# Fitting a minibinder to the strand edge and charged helices of a NIPSNAP protein

How do you grip a surface made largely of charged side chains and exposed backbone? That was the problem posed by this site on a NIPSNAP family protein from Nocardioides sp. HM61. Polar groups are comfortable in water, so a binder that covers them has to offer well-placed partners in exchange. All the structures and outcomes described here were computed, and none was measured.

Target sequence: MITCVIDYTIDPAKTADFERFAAEWIRLVNEHGGQHHGYFLPAEGASDRALALFTFPSLARYEEFRALFGEHPEFIAADRIRDESGCVVRYERTFMRPVFAGDSPTA

Starting binder, 90 residues: MSEAEARRLILELVELEVQAGISVNLQAEFASFSDEDLDSVIRAAKRLIRYYEERGDKDSTVATKRVLFVAELLRRRNEEARGGGSSASQ

Backbone model:
Amino acid sequence: MITCVIDYTIDPAKTADFERFAAEWIRLVNEHGGQHHGYFLPAEGASDRALALFTFPSLARYEEFRALFGEHPEFIAADRIRDESGCVVRYERTFMRPVFAGDSPTA
Amino acid sequence: MSEAEARRLILELVELEVQAGISVNLQAEFASFSDEDLDSVIRAAKRLIRYYEERGDKDSTVATKRVLFVAELLRRRNEEARGGGSSASQ
């Protein structure tokens, strides 16, 4: 299991665009072999930070998913929401090993 | 800027995204670029995309296609701003 953690700095004036971007990526991850844990947007405090987390069975499976980004029309369209609106100021991607309640084998 | 300078810029942006996992707002990065600068970026990006595709480097291909897309977007916006919004296809 490998979890992709994306730390965003967003433009607070463009959160509607960011929410459209997030909705497409949640759907695409869930449809293509991953489990999306959600996008988390500012509620109180800093107005420009967001997080997204999603998990794949392995880094190799994530790499297969990633191969769609430049070729599959829905992935291209999702990235264009970000790039045309400018809603993302910056993001940083980190891969982590998850520990989930109830996901441990019960052997 | 020369095409060689544009190539170096693209390599730096791609390295940030692919190796460091850091992506930046390309519209902001290119905001001060002239039409000639954008044209150089477009030409360099097209060559780099072919280079990466031939080597099967999908991550760098995607990152460079993003550079190309934003450079072309800004180039078109500059043309539209000068044309006053009139249709050019008539």

In the starting model, binder residues 21 to 25 ran alongside the target strand from V89 to R93, pairing backbone to backbone. The binder's fourth helix lay across the target's helices, reaching from R66 and E71 to the charged patch of R80, R82, D83 and E84. A script chose the swaps, and each variant was built on and compared with the best design so far, the incumbent.

## Variant 1: F69D

With F69D, the binder was predicted to bind far worse. Its F69, in the fourth helix, had rested against target R80, D83 and E84, and the variant could not be placed reliably. Charged side chains still have greasy stems that a ring can cover. Aspartate probably gave up that cover while bringing negative charge toward two target acids.

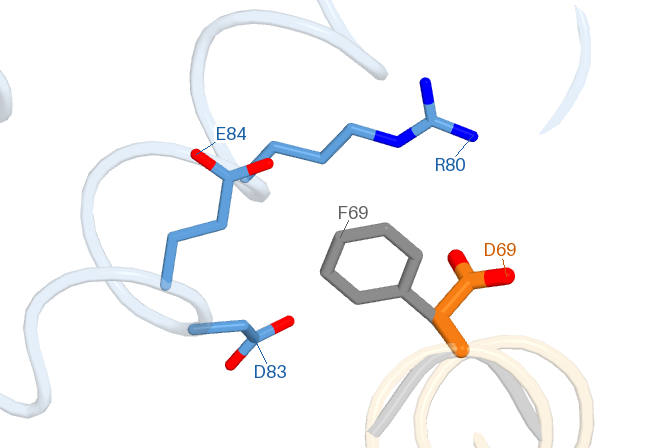
F69D laid onto the earlier pose, with the old side chain gray, the new one orange, and target R80, D83 and E84 blue. Each close-up shows one of several predicted models, with close polar atoms joined by dashes; the text follows the consensus of the predictions, so the two can differ.

## Variant 2: S23V

S23V came out behind in the prediction. Binder S23, in the pairing strand, had touched target Y91 and hydrogen-bonded with it backbone to backbone. Valine usually suits strands, yet the binding mode became uncertain. Its branch right beside the backbone may have been awkward here.

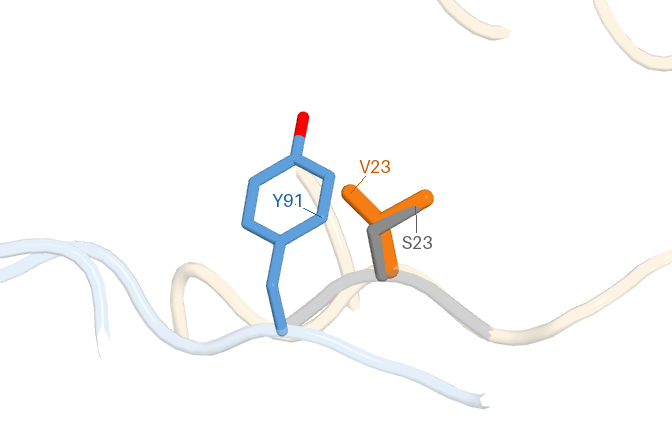
S23V beside target Y91.

## Variant 3: V62T

The modelled interface improved with V62T, which became the incumbent. Binder V62, in the fourth helix, had leaned on the target's F69. Threonine kept that contact, reached target G70 and hydrogen-bonded to its backbone. Because threonine is shaped much like valine, the likely benefit was an added polar anchor with little disturbance to the fit.

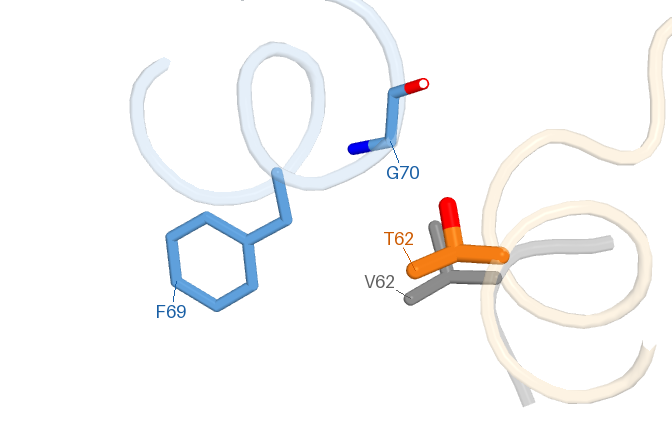
V62T with target F69 and G70.

## Variant 4: F69I

F69I was predicted to impair binding severely. The binder lost the ring that had covered target R80, D83 and E84, and no dependable arrangement emerged. Isoleucine is hydrophobic and uncharged, so greasiness alone was evidently insufficient. A broad, flat face seemed to matter.

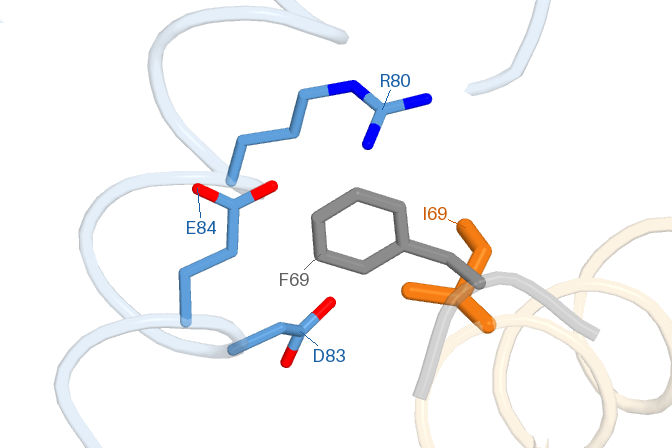
F69I against target R80, D83 and E84.

## Variant 5: S23N and K65I

Together, S23N and K65I fell far behind in the prediction. Binder S23 had paired with target Y91, while K65, in the fourth helix, had only grazed target G70. The variant's position on the target was unresolved. Asparagine may have disturbed the strand pairing, but the two swaps could not be judged separately.

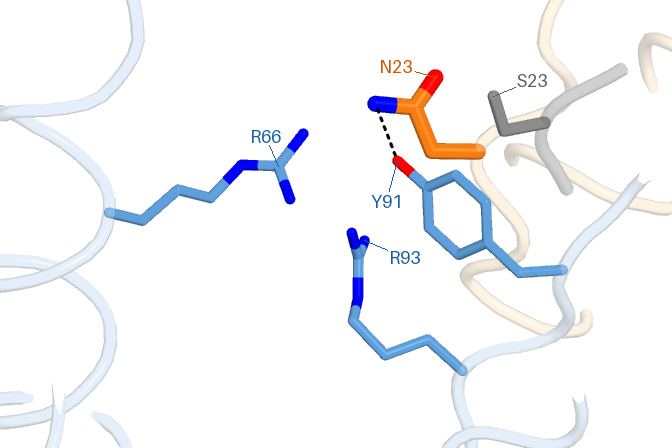
S23N with target R66, Y91 and R93.

## Variant 6: R66I

The modelled interface deteriorated sharply with R66I. The binder's R66, in the fourth helix, had lain against target R82 and D83 and formed a salt bridge with D83. Isoleucine removed the positive charge close to R82, but left no convincing complex. The arginine's reach and salt bridge were probably worth more than any repulsion cost.

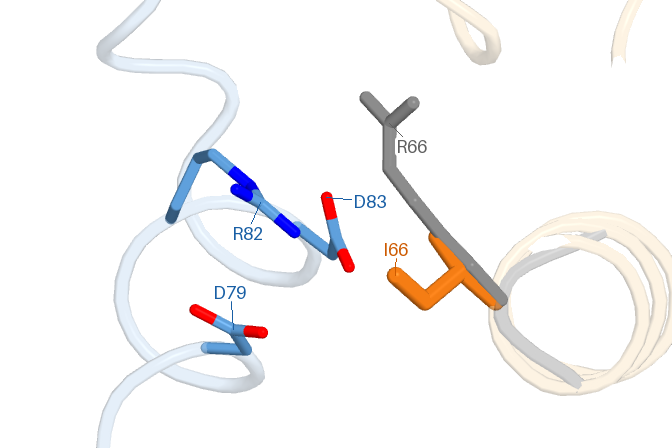
R66I laid onto the earlier pose, with target D79, R82 and D83.

## Variant 7: G21D, Q27K and D59A

The combination of G21D, Q27K and D59A was predicted to bind much worse. Binder G21 had paired with the backbone of target R93, Q27 had hydrogen-bonded to the backbone of target D83 and E84, and D59 had formed a salt bridge with the target's R66. With widely separated anchors changed at once and no trustworthy placement, no single swap could be blamed.

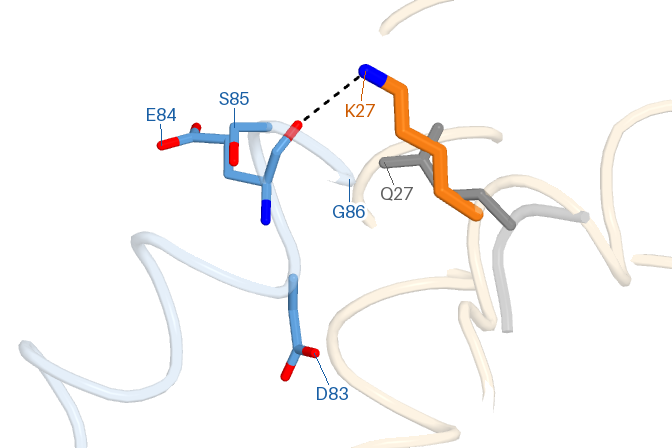
Q27K near target D83, E84, S85 and G86.

## Variant 8: Q27Y

Q27Y on its own came out far behind in the prediction. The glutamine, in the binder's second helix, had engaged the backbone of target D83 and E84, and with tyrosine the docking became uncertain. A slim, flexible amide can reach backbone groups at a helix end, which a bulky, rigid ring probably could not do here.

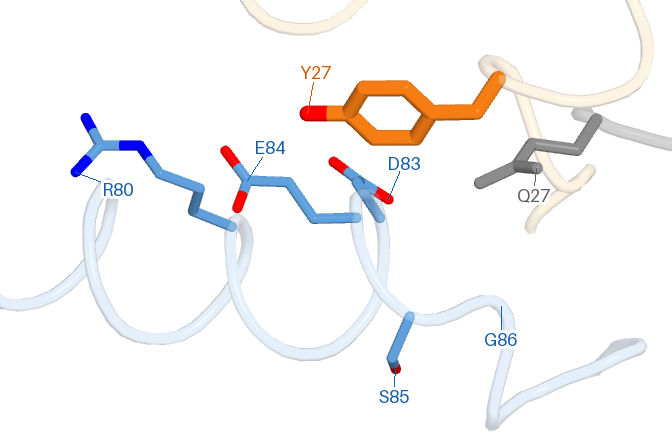
Q27Y with target R80, D83, E84, S85 and G86.

## Variant 9: I22T

The binder was predicted to bind worse after I22T. Its strand residue I22 had sat against target E92, whereas threonine lost that contact and hydrogen-bonded to the backbone of target Y91. The new bond apparently did not repay the lost nonpolar contact. At position 62, by contrast, threonine had added its bond while keeping the existing contact.

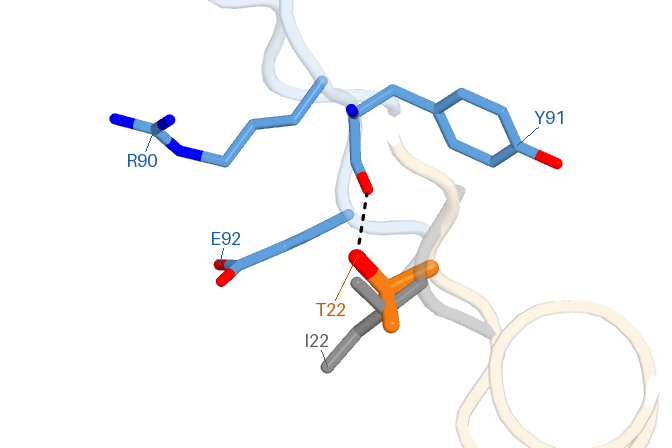
I22T beside target R90, Y91 and E92.

## Variant 10: E17D

E17D was predicted to improve binding and was carried forward. Binder E17, in the first helix, had only brushed target Y91 and R93, but aspartate formed a salt bridge with the target's R66. The charge was unchanged, so the shorter side chain presumably held it in a more useful place.

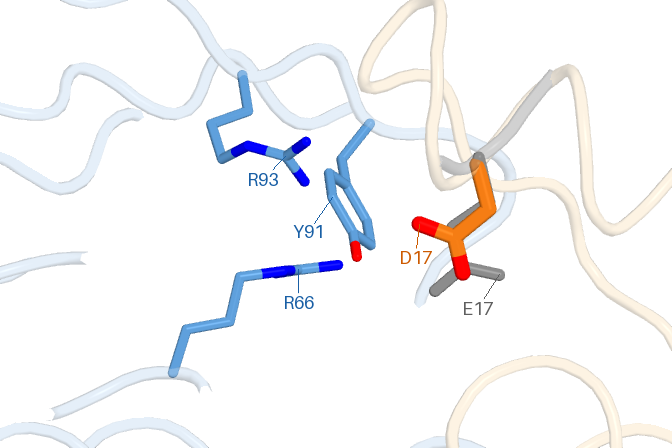
E17D among target R66, Y91 and R93.

## Variant 11: S23T and R66L

Pairing S23T with R66L made the modelled interface deteriorate badly, leaving no reliable docking. Threonine put a branched side chain where the binder met target Y91, and leucine removed the binder's means of forming a salt bridge with target D83. Both swaps resembled earlier losses, so either could have contributed.

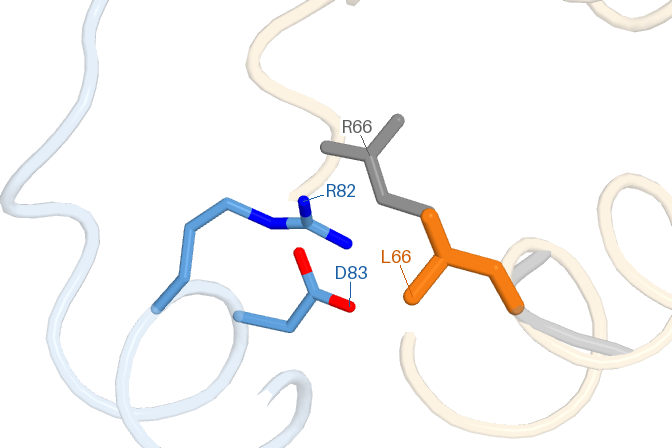
R66L laid onto the earlier pose, with target R82 and D83.

## Variant 12: F69W

F69W came out ahead in the prediction and took over as incumbent. Tryptophan lay against the same target residues as phenylalanine had, R80, D83 and E84. Its larger ring system plausibly covered their stems more fully. The gain came even though a hydrogen bond from binder K65 to the backbone of target G70 disappeared.

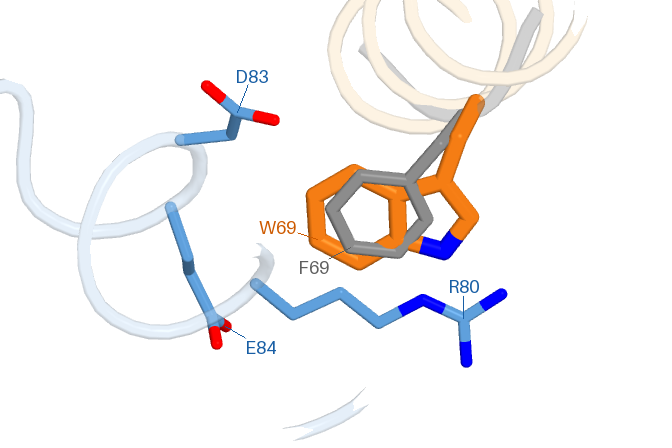
F69W against target R80, D83 and E84.

## Variant 13: R77I

R77I was predicted to impair binding. Binder R77, in the fourth helix, was by then only skimming target E84, and isoleucine made no lasting target contact. Elsewhere, binder N25 lost a hydrogen bond to the backbone of target G86. That indirect change, or the removal of positive charge near an acid, may explain the decline.

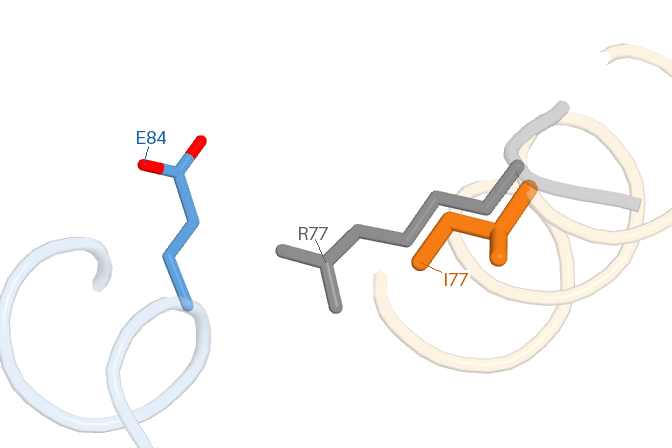
R77I near target E84.

## Variant 14: G21N, T62V and W69H

With G21N, T62V and W69H, the design dropped far behind in the prediction. Binder N21 kept the backbone pairing with target R93 and added further contact and hydrogen bonding to it. Binder V62, however, lost the hold on target G70. H69 still touched target R80 and E84, hydrogen-bonding to the latter, but no longer covered D83. Binder D17 also lost its salt bridge with the target's R66.

The new polar contacts apparently could not offset these losses, though each swap's share was unknown.

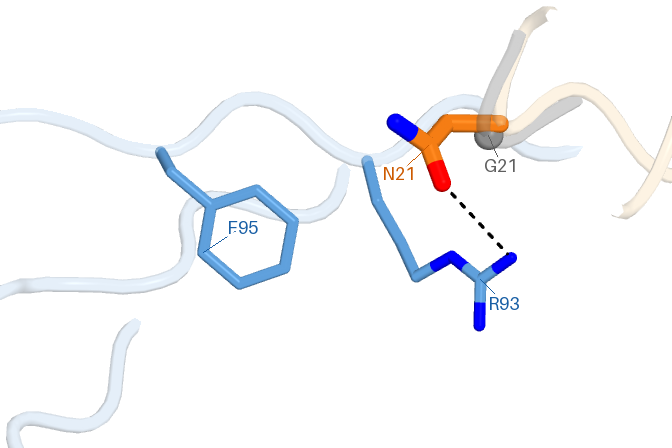
G21N with target R93 and F95.

## Variant 15: D17K, A20H and S23L

The modelled interface improved with D17K, A20H and S23L, and all three entered the incumbent. Binder D17 had by then been forming salt bridges with target R66 and R93, along with a backbone hydrogen bond to R93. Lysine gave these up and merely brushed target Y91 and R93. Binder H20, at the end of the first helix, made as little contact with R93 as alanine had.

Binder L23 kept the pairing and side-chain contact with target Y91 and also reached target R82. That added contact might have offset the lost salt bridges, but leucine was never tested alone.

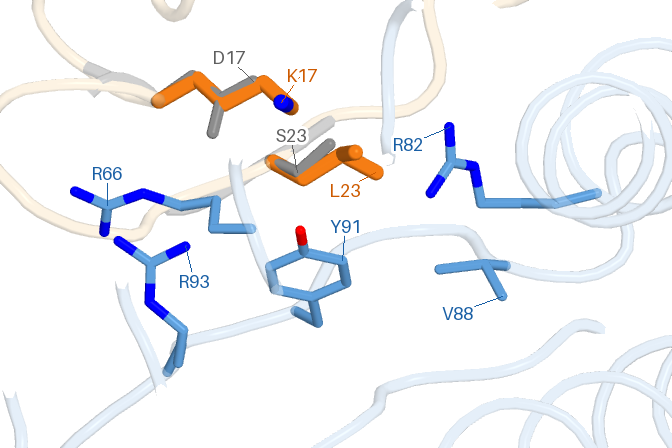
S23L and D17K with target R66, R82, V88, Y91 and R93.

## Variant 16: K17D and L23G

Applied together, K17D and L23G were predicted to bind better still and were kept. The restored binder D17 hydrogen-bonded to target Y91 and engaged target R93 through both a salt bridge and a backbone hydrogen bond. Glycine gave up leucine's side-chain contacts but preserved the backbone pairing with Y91. Binder I22 regained contact with target E92, and binder K65 recovered its bond to the backbone of target G70.

Removing bulk may have let the strand and the aspartate settle more closely, although the credit belonged to the pair.

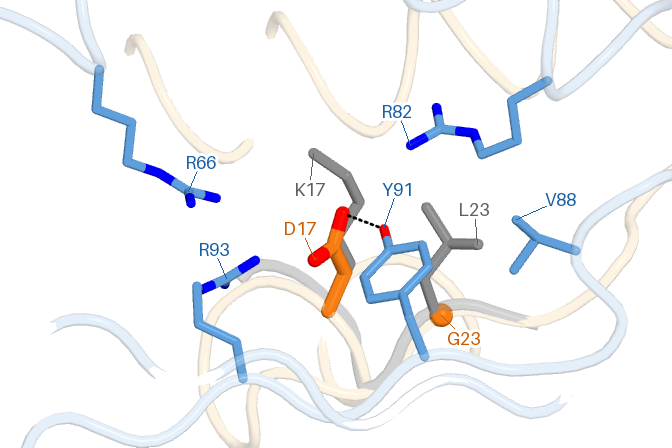
L23G and K17D with target R66, R82, V88, Y91 and R93.

## Variant 17: G21S, K58R and R66W

G21S, K58R and R66W were jointly predicted to impair binding heavily, and the complex was poorly defined. Binder G21 had paired with target R93, K58 had touched target A67 and formed a salt bridge with E71, and the binder's R66 had formed one with target D83. Tryptophan cannot replace that last charge pair, which made it a reasonable suspect, though an unproven one.

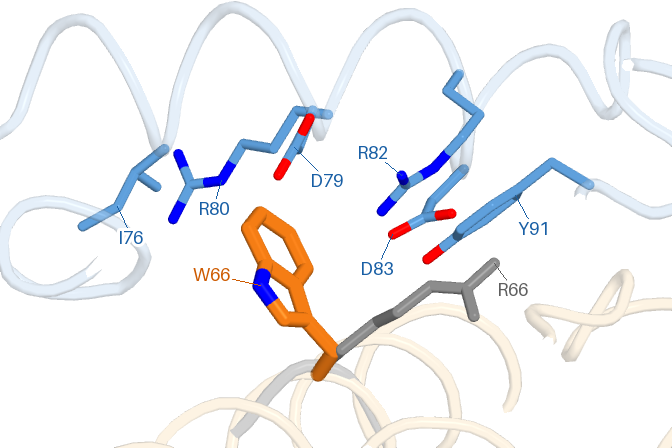
R66W with target I76, D79, R80, R82, D83 and Y91.

## Variant 18: N25L

With N25L, the modelled interface deteriorated greatly. Binder N25, in the loop after the strand, had nestled against target V89, paired with its backbone and hydrogen-bonded to the backbone of target G86. Leucine is similar in size but lacks the amide, and the variant found no secure position. Polarity and local backbone shape probably mattered more here than bulk.

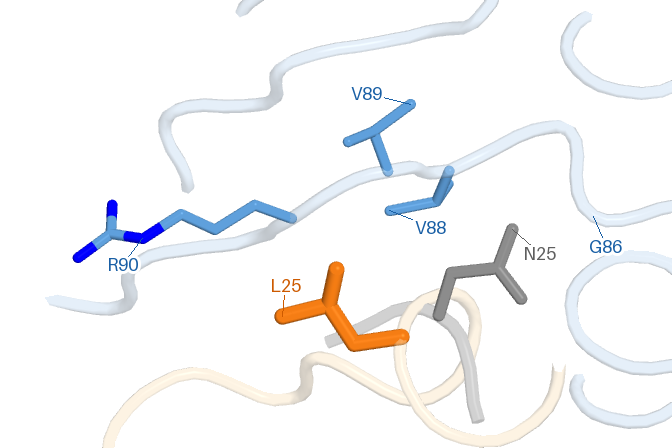
N25L laid onto the earlier pose, with target G86, V88, V89 and R90.

## Variant 19: I22L

I22L left predicted binding essentially unchanged, so the incumbent kept isoleucine. Leucine rested against target E92 just as isoleucine had. Taken with I22T, this suggested that the position needed nonpolar bulk more than a particular branching pattern.

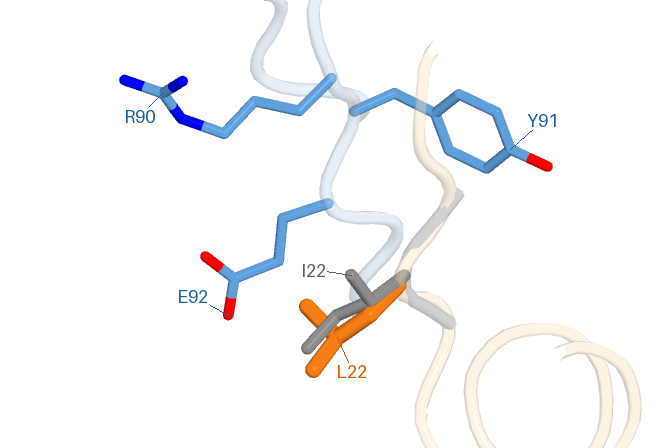
I22L beside target R90, Y91 and E92.

## What this target wants from a binder

The best design overall was variant 16, which differed from the start by E17D, A20H, S23G, V62T and F69W. It was predicted to bind far better than the starting binder, with a confidently modelled interface.

Final sequence: MSEAEARRLILELVELDVQHGIGVNLQAEFASFSDEDLDSVIRAAKRLIRYYEERGDKDSTTATKRVLWVAELLRRRNEEARGGGSSASQ

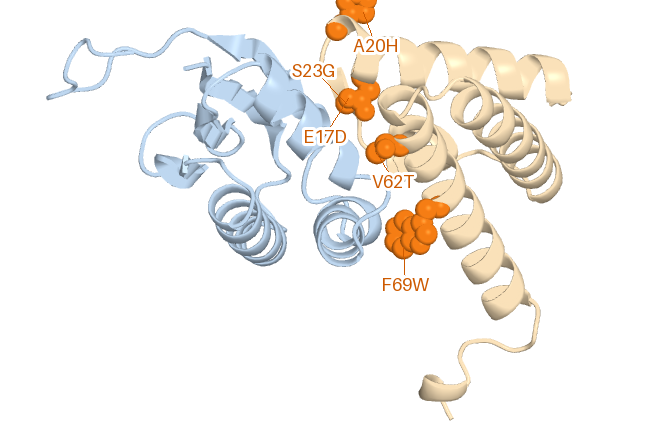
The final complex, with the target pale blue, the binder pale orange and the side chains that differ from the start as orange spheres.

Along the target strand, the predictions favored backbone pairing through binder positions 21, 23 and 25, with isoleucine or leucine at 22 and asparagine at 25. Position 23 accepted both glycine and leucine in combinations, whereas every variant with valine, threonine or asparagine there fell behind. Aspartate at binder position 17 suited the nearby target arginines, though it was not indispensable. H20 was carried along without evidence of a benefit of its own.

On the target's helices, the predictions favored a large aromatic at binder position 69, preferably tryptophan, over target R80, D83 and E84. They also favored binder R66 opposite target D83, with binder Q27 and T62 hydrogen-bonding to target backbone. Binder K58 and D59 kept salt bridges to target E71 and R66, but were never changed alone.

The swaps to avoid, according to these models, were those that replaced the ring at binder position 69 with a smaller side chain, made position 22 polar, or put hydrophobic side chains in place of binder N25, Q27, R66 or R77. Extra hydrogen bonds were most promising when the surrounding fit stayed intact.